Biochemist: We are looking at a 91-residue minibinder against a lactococcin 972 family bacteriocin from Bifidobacterium callitrichos, possibly just one domain of it. Here are the two chains we start from.
Target: MKHNLRKTICGAFLAVGVTVGGAMLPSAAMAVATVYDPYGRGEYTLEYAKANPGFKAQHQRKGYDDLGFGVWRYGRWEANGVRSWADVTGLHSANTFTAAFGRVS
Starting binder: MSPEEKRQKYLEKVAKASPEERERLIKAYVESLKQILPDEGEEEYREAEIMMLKNFIAHVNELIGEKGEKHPDVLRDIRDAARERLRELEQ
Where on the target does the binder sit, and how solid is the evidence?

Structural biologist: It covers strands running from Q58 to Y74, plus nearby loops that include D66, L67, G75, R76 and W77. The surface is rich in aromatics (F69, W72, Y74), with charge at D65, R73 and R76. The binder meets it with three helices and the loop after helix 2, while helix 4 adds a single contact. Both the complexes and the verdicts on binding are computed from models; nobody has measured them.

Biochemist: Take Y29M + E40K, one swap in helix 2 and one in the loop after it. Which is predicted to bind more strongly, this candidate or the working design?

Structural biologist: The candidate is predicted to be the stronger one, so both swaps carry forward. Binder Y29 hydrogen-bonds to target D65 and lies against D65, L67 and F69; M29 keeps only L67 and F69. In the loop, E40 merely grazes R76, whereas K40 rests on R76 and hydrogen-bonds to the backbone of Y74. The pose shifts too, and binder E44 now reaches the backbone of W77. The new loop contacts probably outweigh the lost polar one, though the swaps aren't tested apart.

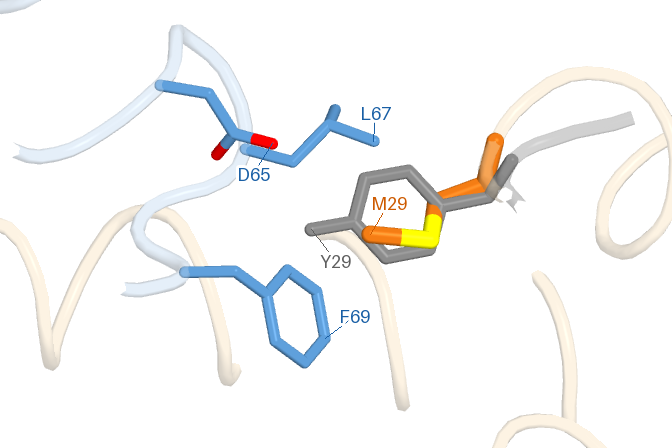
Close-up of Y29M, with the old side chain in gray, the new one in orange and target residues D65, L67 and F69 in blue. Dashes in these pictures mark polar contacts in a single prediction; the text goes by what most predictions agree on, which may be fewer bonds.

Biochemist: Next is L33R + D39Q + E44N, in helix 2, the loop and helix 3. How would you describe the impact on binding?

Structural biologist: Negative, and by a wide margin, according to the prediction; the working design stays as it is. R33 forms a salt bridge with target D65, but L33's contact with V71 goes, as does its backbone hydrogen bond to R73. E44 touches R76 and bonds to the backbone of W77, while N44 has no steady contact. D39 only skims R76 to begin with, and Q39 does no better. The pose moves, and M29 loses F69. One new salt bridge seems too little to repay all that.

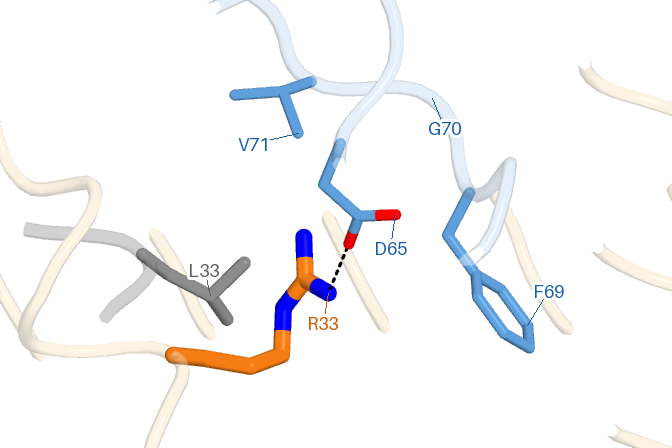
Close-up of L33R with target residues D65, F69, G70 and V71.

Biochemist: Now Y10F + E44D + E62S, in helices 1 and 3. Does it improve, impair or maintain binding?

Structural biologist: It likely impairs binding, and the predicted drop is large, so none of it is kept. F10 still covers target L67 and F69, just as Y10 does, and position 62 has no steady contact with either residue. The visible change is at 44, where D44 loses both R76 and W77. Aspartate keeps the charge but is shorter, so it may simply fall short. Q35 also lets go of R73 and Y74 as the pose shifts, so the blame can't be pinned on one swap.

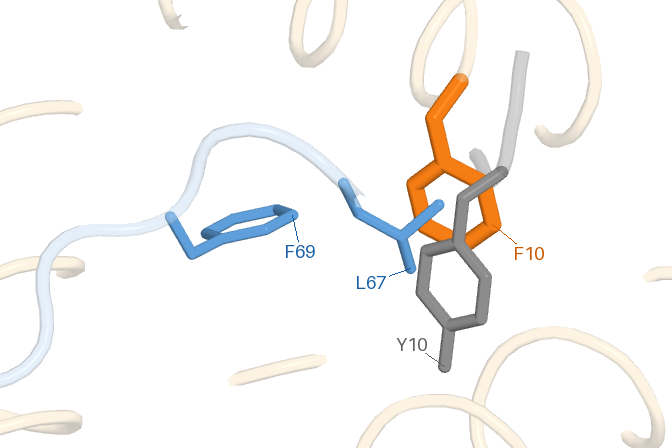
Close-up of Y10F with target residues L67 and F69.

Biochemist: What about M29Y + I36G, which puts tyrosine back in helix 2 and a glycine in the loop? Does affinity improve?

Structural biologist: Yes, predicted affinity improves, and both swaps join the working design. Y29 recovers its hydrogen bond to target D65 and its contact with that residue, while still covering L67 and F69. I36 has no steady contact, and G36 only brushes R73, Y74 and D87. Around it the loop resettles: Q35's backbone, rather than L33's, now bonds to R73, and P38 lies against Y74 and G75. Glycine's flexibility may help there, but the pair arrives together, so neither swap earns sole credit.

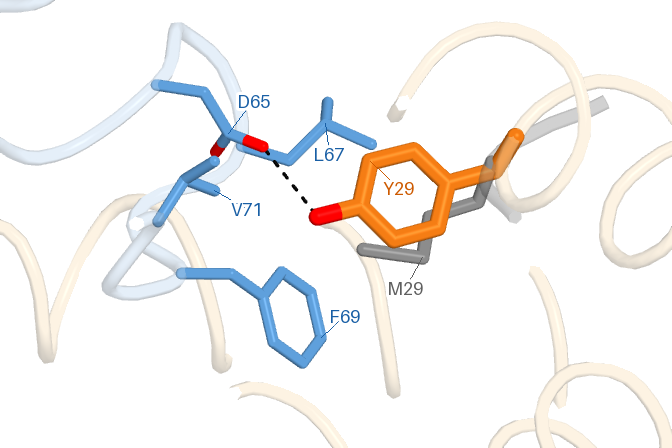
Close-up of M29Y with target residues D65, L67, F69 and V71.

Biochemist: Then K6Y + N55F, one in helix 1 and one in helix 3. Which is predicted to bind more strongly?

Structural biologist: The working design, by a large predicted margin, and it stands. Y6 gains target H92, where K6 has only passing contacts. N55 touches W72 and hydrogen-bonds to Y74; F55 gives up both and turns to F69. The pose also shifts, and R7 loses its hydrogen bonds to L67 and to the backbone of G68. Losing those polar anchors probably costs more than the added aromatic surface returns.

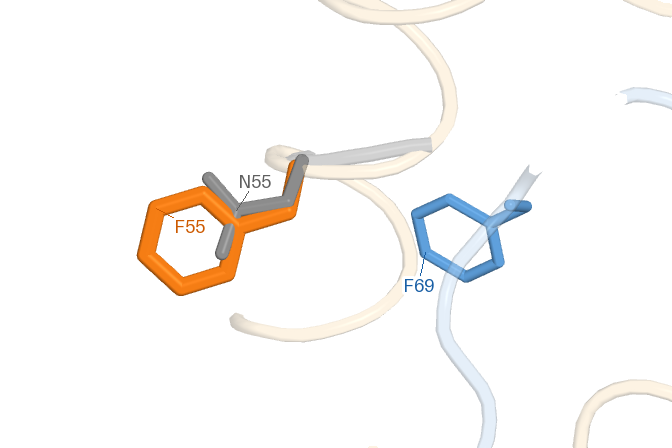
Close-up of N55F with target residue F69, the old binder laid onto the new pose.

Biochemist: Consider K6R + R7S + F56L, two swaps in helix 1 and one in helix 3. What impact do you expect?

Structural biologist: A strongly negative one, by prediction, and the working design is unchanged. R7 is tied to target L67 backbone to backbone, and its side chain bonds to the backbone of G68 and lies over G68 and F69. F56 also covers F69, while K6 does little. The model finds no reliable placement for this candidate, so its new contacts can't be read. Serine is too small to replace arginine's reach, which may be part of the trouble, but the three swaps aren't separated.

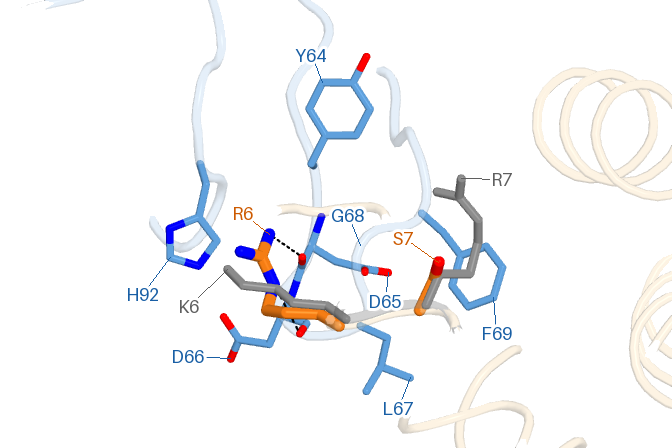
Close-up of K6R and R7S with target residues Y64, D65, D66, L67, G68, F69 and H92.

Biochemist: Now E23R + K40Q + Y45I, in helix 2, the loop and helix 3. Improved, impaired or maintained?

Structural biologist: Likely improved, so all three swaps carry forward. Positions 23 and 45 have no steady target contact before or after. K40 rests on target R76, bonds to the backbone of W77 and pairs with E78. Q40 gives up E78 but keeps the other two contacts and adds packing against W77. Nearby, D39's backbone bonds to R76 and E47 bonds to W77, though E44 loses its own bond there. A neutral side chain may sit more easily beside positively charged R76, but the contacts don't say what E23R or Y45I contributes.

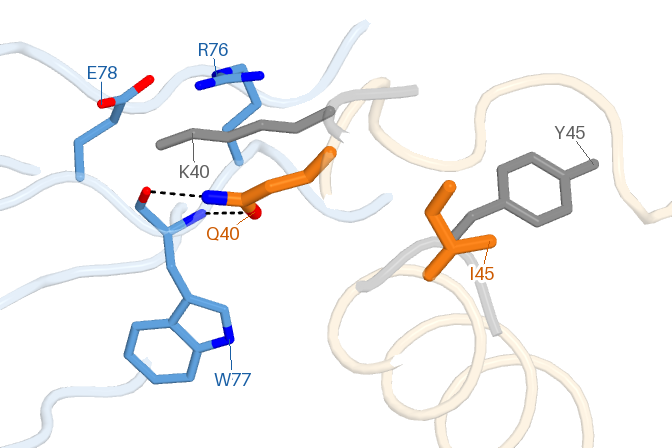
Close-up of K40Q and Y45I with target residues R76, W77 and E78.

Biochemist: Both swaps in Q35M + P38N are in that same loop. Does affinity improve?

Structural biologist: No, predicted affinity drops, and the working design stays. Position 35 holds target R73 through its backbone, and M35 keeps that bond. P38 rests against G75 and R76, while N38 has no steady contact. D39 does gain a salt bridge with R76, but E47 loses W77 and M51's backbone loses Y74. Trading proline's nonpolar surface for a polar side chain may weaken the loop's grip.

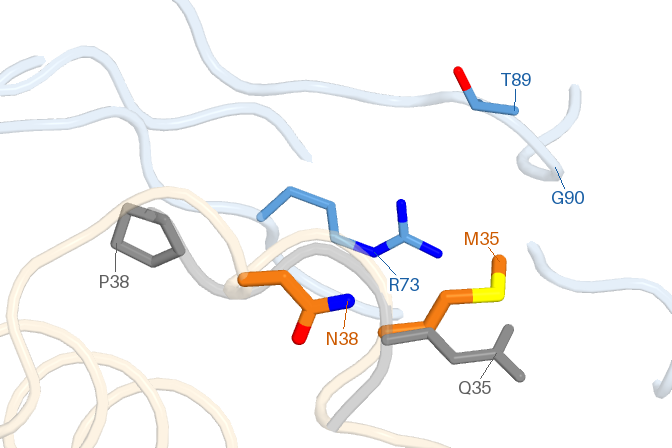
Close-up of P38N and Q35M with target residues R73, T89 and G90, the old binder laid onto the new pose.

Biochemist: In helix 3 there is E44R + H59K. Which is predicted to be the stronger binder?

Structural biologist: The working design, again by a large predicted margin, so neither swap is kept. E44 lies against target W77, and R44 loses it. H59 covers F69 and G70 and hydrogen-bonds to the backbone of G70, whereas K59 keeps only F69. R44 also brings positive charge to the side of the site where R76 sits, a plausible handicap. Which swap hurts more is unknown.

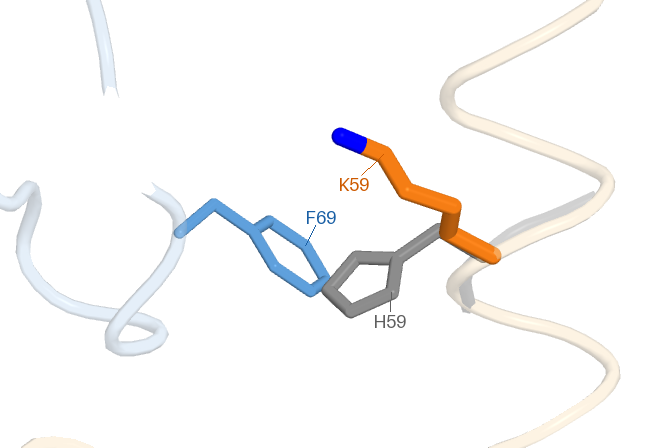
Close-up of H59K with target residue F69, the old binder laid onto the new pose.

Biochemist: And L33M + N55M, in helices 2 and 3? What impact on binding?

Structural biologist: Negligible, most likely, so the working design is retained. M33 settles on target V71, which L33 only brushes. M55 still covers W72 but has no hydrogen bond to Y74, and M51's backbone bond to Y74 goes as well. The extra nonpolar contact may offset the polar losses.

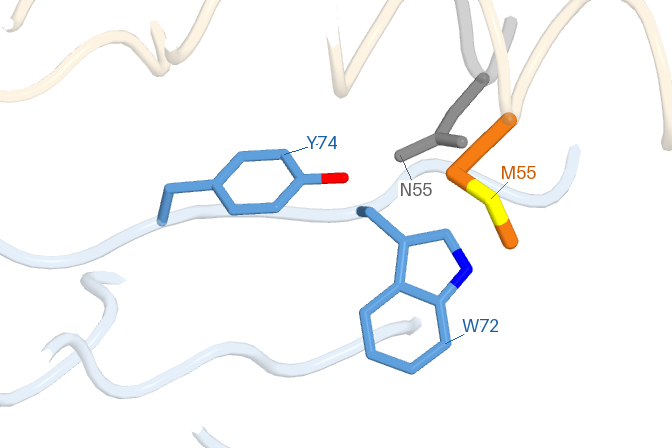
Close-up of N55M with target residues W72 and Y74.

Biochemist: Try Y29L + M52S, also in helices 2 and 3. Better, worse or level?

Structural biologist: Binding is likely maintained, and neither swap is adopted. L29 holds on to target F69 but gives up L67 and the hydrogen bond to D65. M52 leans on Y74, and S52 only grazes it. Binder L33 picks up V71, while L75 loses F69. Keeping nonpolar cover on F69 may be enough to hold the prediction level.

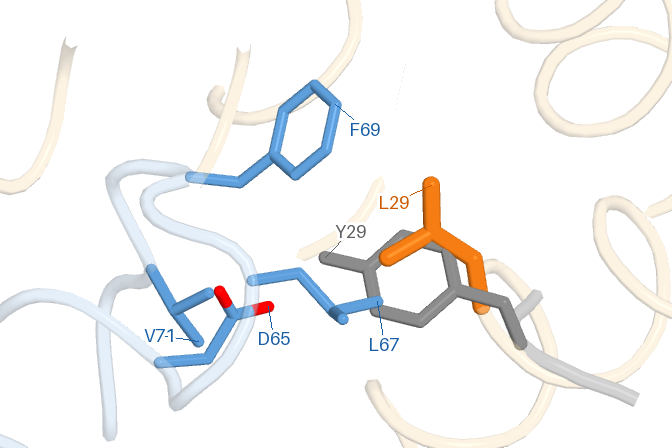
Close-up of Y29L with target residues D65, L67, F69 and V71.

Biochemist: How about P3A + M52A, in helices 1 and 3? Does it raise affinity?

Structural biologist: No, affinity is predicted to hold steady, and the working design stays. A3 keeps P3's contacts with target Y64 and G68. A52, like S52 before it, barely reaches Y74. M52's packing therefore seems to matter little by itself.

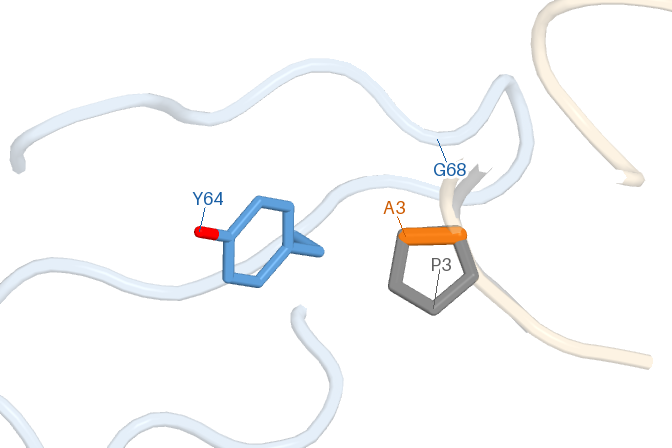
Close-up of P3A with target residues Y64 and G68.

Biochemist: Next, Y29F + R46K + M51D, one in helix 2 and two in helix 3. Which one ranks higher?

Structural biologist: Neither; the two are predicted to be equivalent, and the swaps are dropped. F29 keeps target L67 and F69 but not the bond to D65. Position 46 is idle either way. D51 forms a salt bridge with the target's K7 and still contacts Y74. The loop rearranges, with P38 trading G75 and R76 for Y74, and E47 loses W77. New charge pairing may balance what is lost.

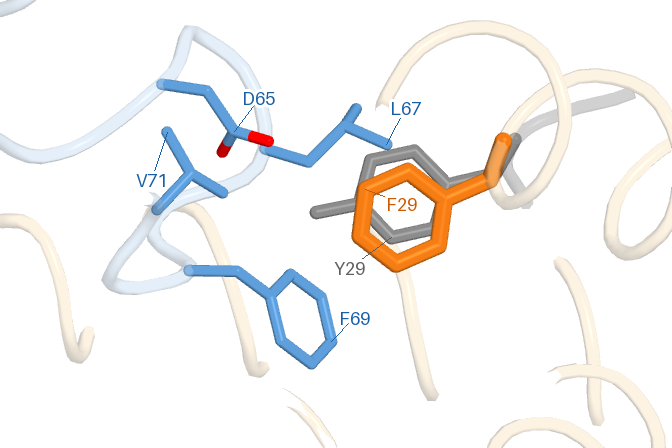
Close-up of Y29F with target residues D65, L67, F69 and V71.

Biochemist: What is the impact of E43M + H59Q, both in helix 3?

Structural biologist: Negligible, most likely, and the working design remains. Q59 preserves everything H59 does: contact with target F69 and G70, and the hydrogen bond to the backbone of G70. Position 43 has only a faint touch on H3, which M43 loses. Glutamine is polar and uncharged, so it is a reasonable stand-in for histidine here.

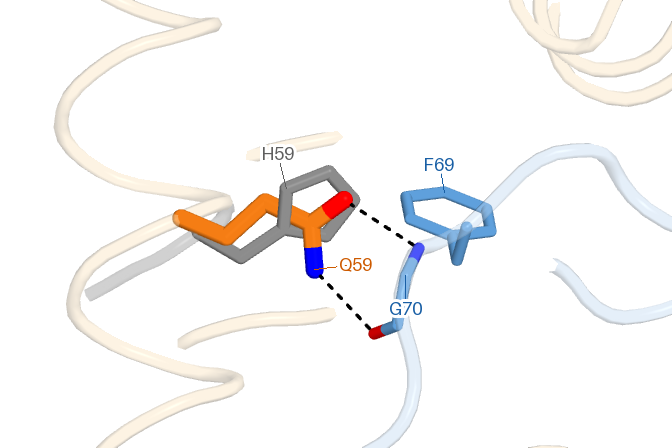
Close-up of H59Q with target residues F69 and G70.

Biochemist: Consider R7Y + Y10M + R46H, two in helix 1 and one in helix 3. Would it improve, impair or maintain binding?

Structural biologist: It likely impairs binding badly, so the working design holds. R7 bonds to target L67 and G68, and Y10 covers L67 and F69. The model can't place this candidate reliably, which leaves its new contacts unreadable. Tyrosine lacks arginine's charge and may not replace its polar hold, but Y10M changes at the same time.

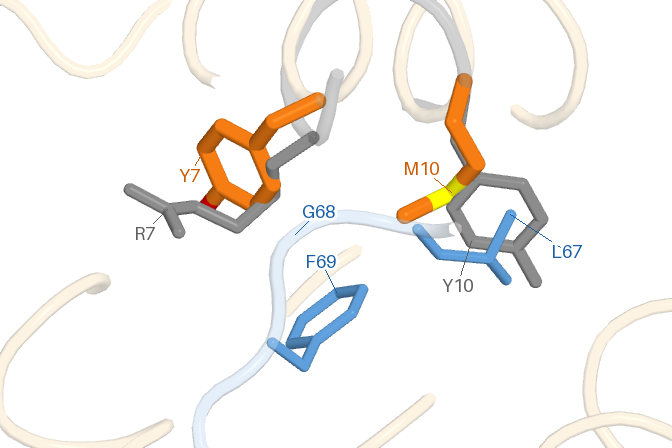
Close-up of R7Y and Y10M with target residues L67, G68 and F69, the variant laid onto the earlier design's pose.

Biochemist: Then P3V + Q40W + E47Y, in helix 1, the loop and helix 3. Any gain in affinity?

Structural biologist: No, predicted affinity drops, and nothing is carried over. V3 keeps target Y64 and G68. W40 spreads over Y74, G75 and R76 but loses W77, including the hydrogen bond to its backbone. Y47 loses E47's bond to W77, and P38 and D39 let go of their loop contacts. Bulky tryptophan may be crowding the loop, though Y47 could contribute.

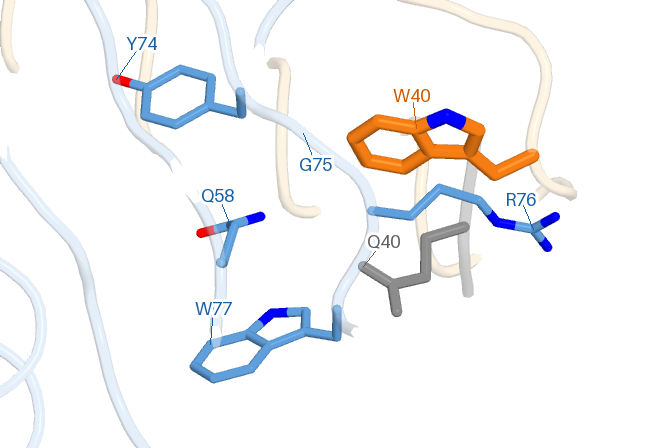
Close-up of Q40W with target residues Q58, Y74, G75, R76 and W77.

Biochemist: And L11E + L33F, in helices 1 and 2? Which is predicted to bind more strongly?

Structural biologist: Neither; they look equivalent by prediction, so the working design is kept. L11 only skims target F69, and E11 loses even that. F33 brushes V71 much as L33 does. E47 loses W77, while P38 and M52's backbone pick up Y74. With so little contact at either position, a level result is unsurprising.

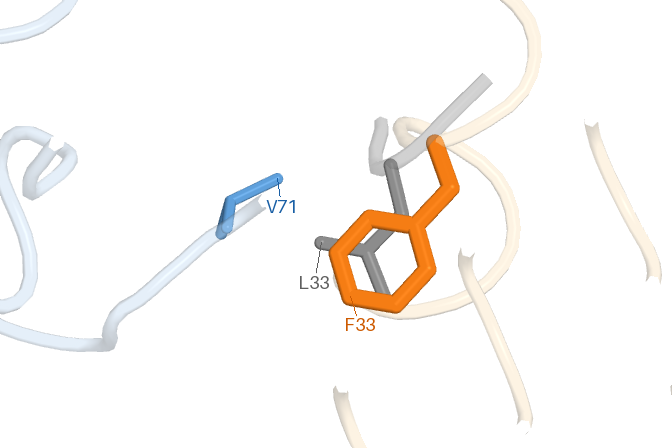
Close-up of L33F with target residue V71.

Biochemist: So where does the working design end up?

Structural biologist: It is the best of the series, and it is predicted to bind far better than the starting design. It differs by four swaps: E23R, I36G, E40Q and Y45I.
Final binder: MSPEEKRQKYLEKVAKASPEERRRLIKAYVESLKQGLPDQGEEEIREAEIMMLKNFIAHVNELIGEKGEKHPDVLRDIRDAARERLRELEQ

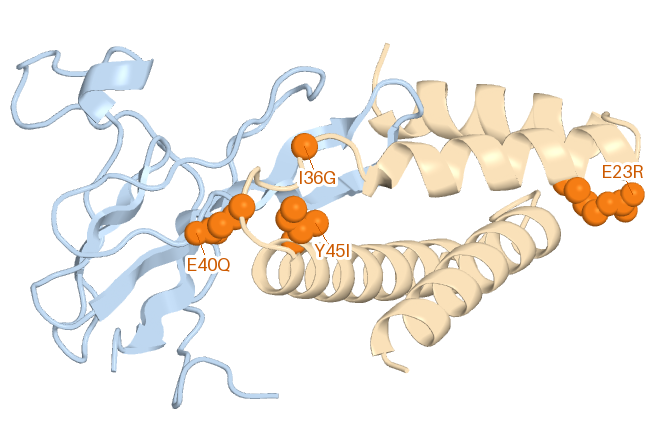
The whole final complex, with the target in pale blue, the binder in pale orange and the side chains that differ from the start as orange spheres.

Biochemist: What does this target want from a binder, then?

Structural biologist: The predictions favor nonpolar and aromatic cover over target F69, supplied by Y10, Y29, F56, H59, L63 and L75. Position 29 is forgiving: methionine, leucine and phenylalanine all appear without a predicted loss, and tyrosine adds the bond to D65. R7 looks like the polar anchor at L67 and G68, since both candidates that replace it fare far worse, though always alongside other swaps.

At the other end, around R76 and W77, position 40 favors a medium-sized, neutral, polar side chain such as glutamine. Keep E44: asparagine, aspartate and arginine all appear in candidates that fall far behind, again never alone. P38 is probably worth keeping too, and glycine suits position 36 in the best design.

On helix 3, position 59 accepts histidine or glutamine, while lysine comes with a large loss. Position 55 tolerates methionine as well as asparagine, but phenylalanine appears in a poor candidate. Positions 3 and 52 take small side chains without apparent cost. Position 33 accepts nonpolar ones, and arginine there is a risk.

The things to avoid are disturbing R7, placing positive charge at 44 or 59, and forcing bulk into the loop at 40. Those remain expectations from models until someone measures binding.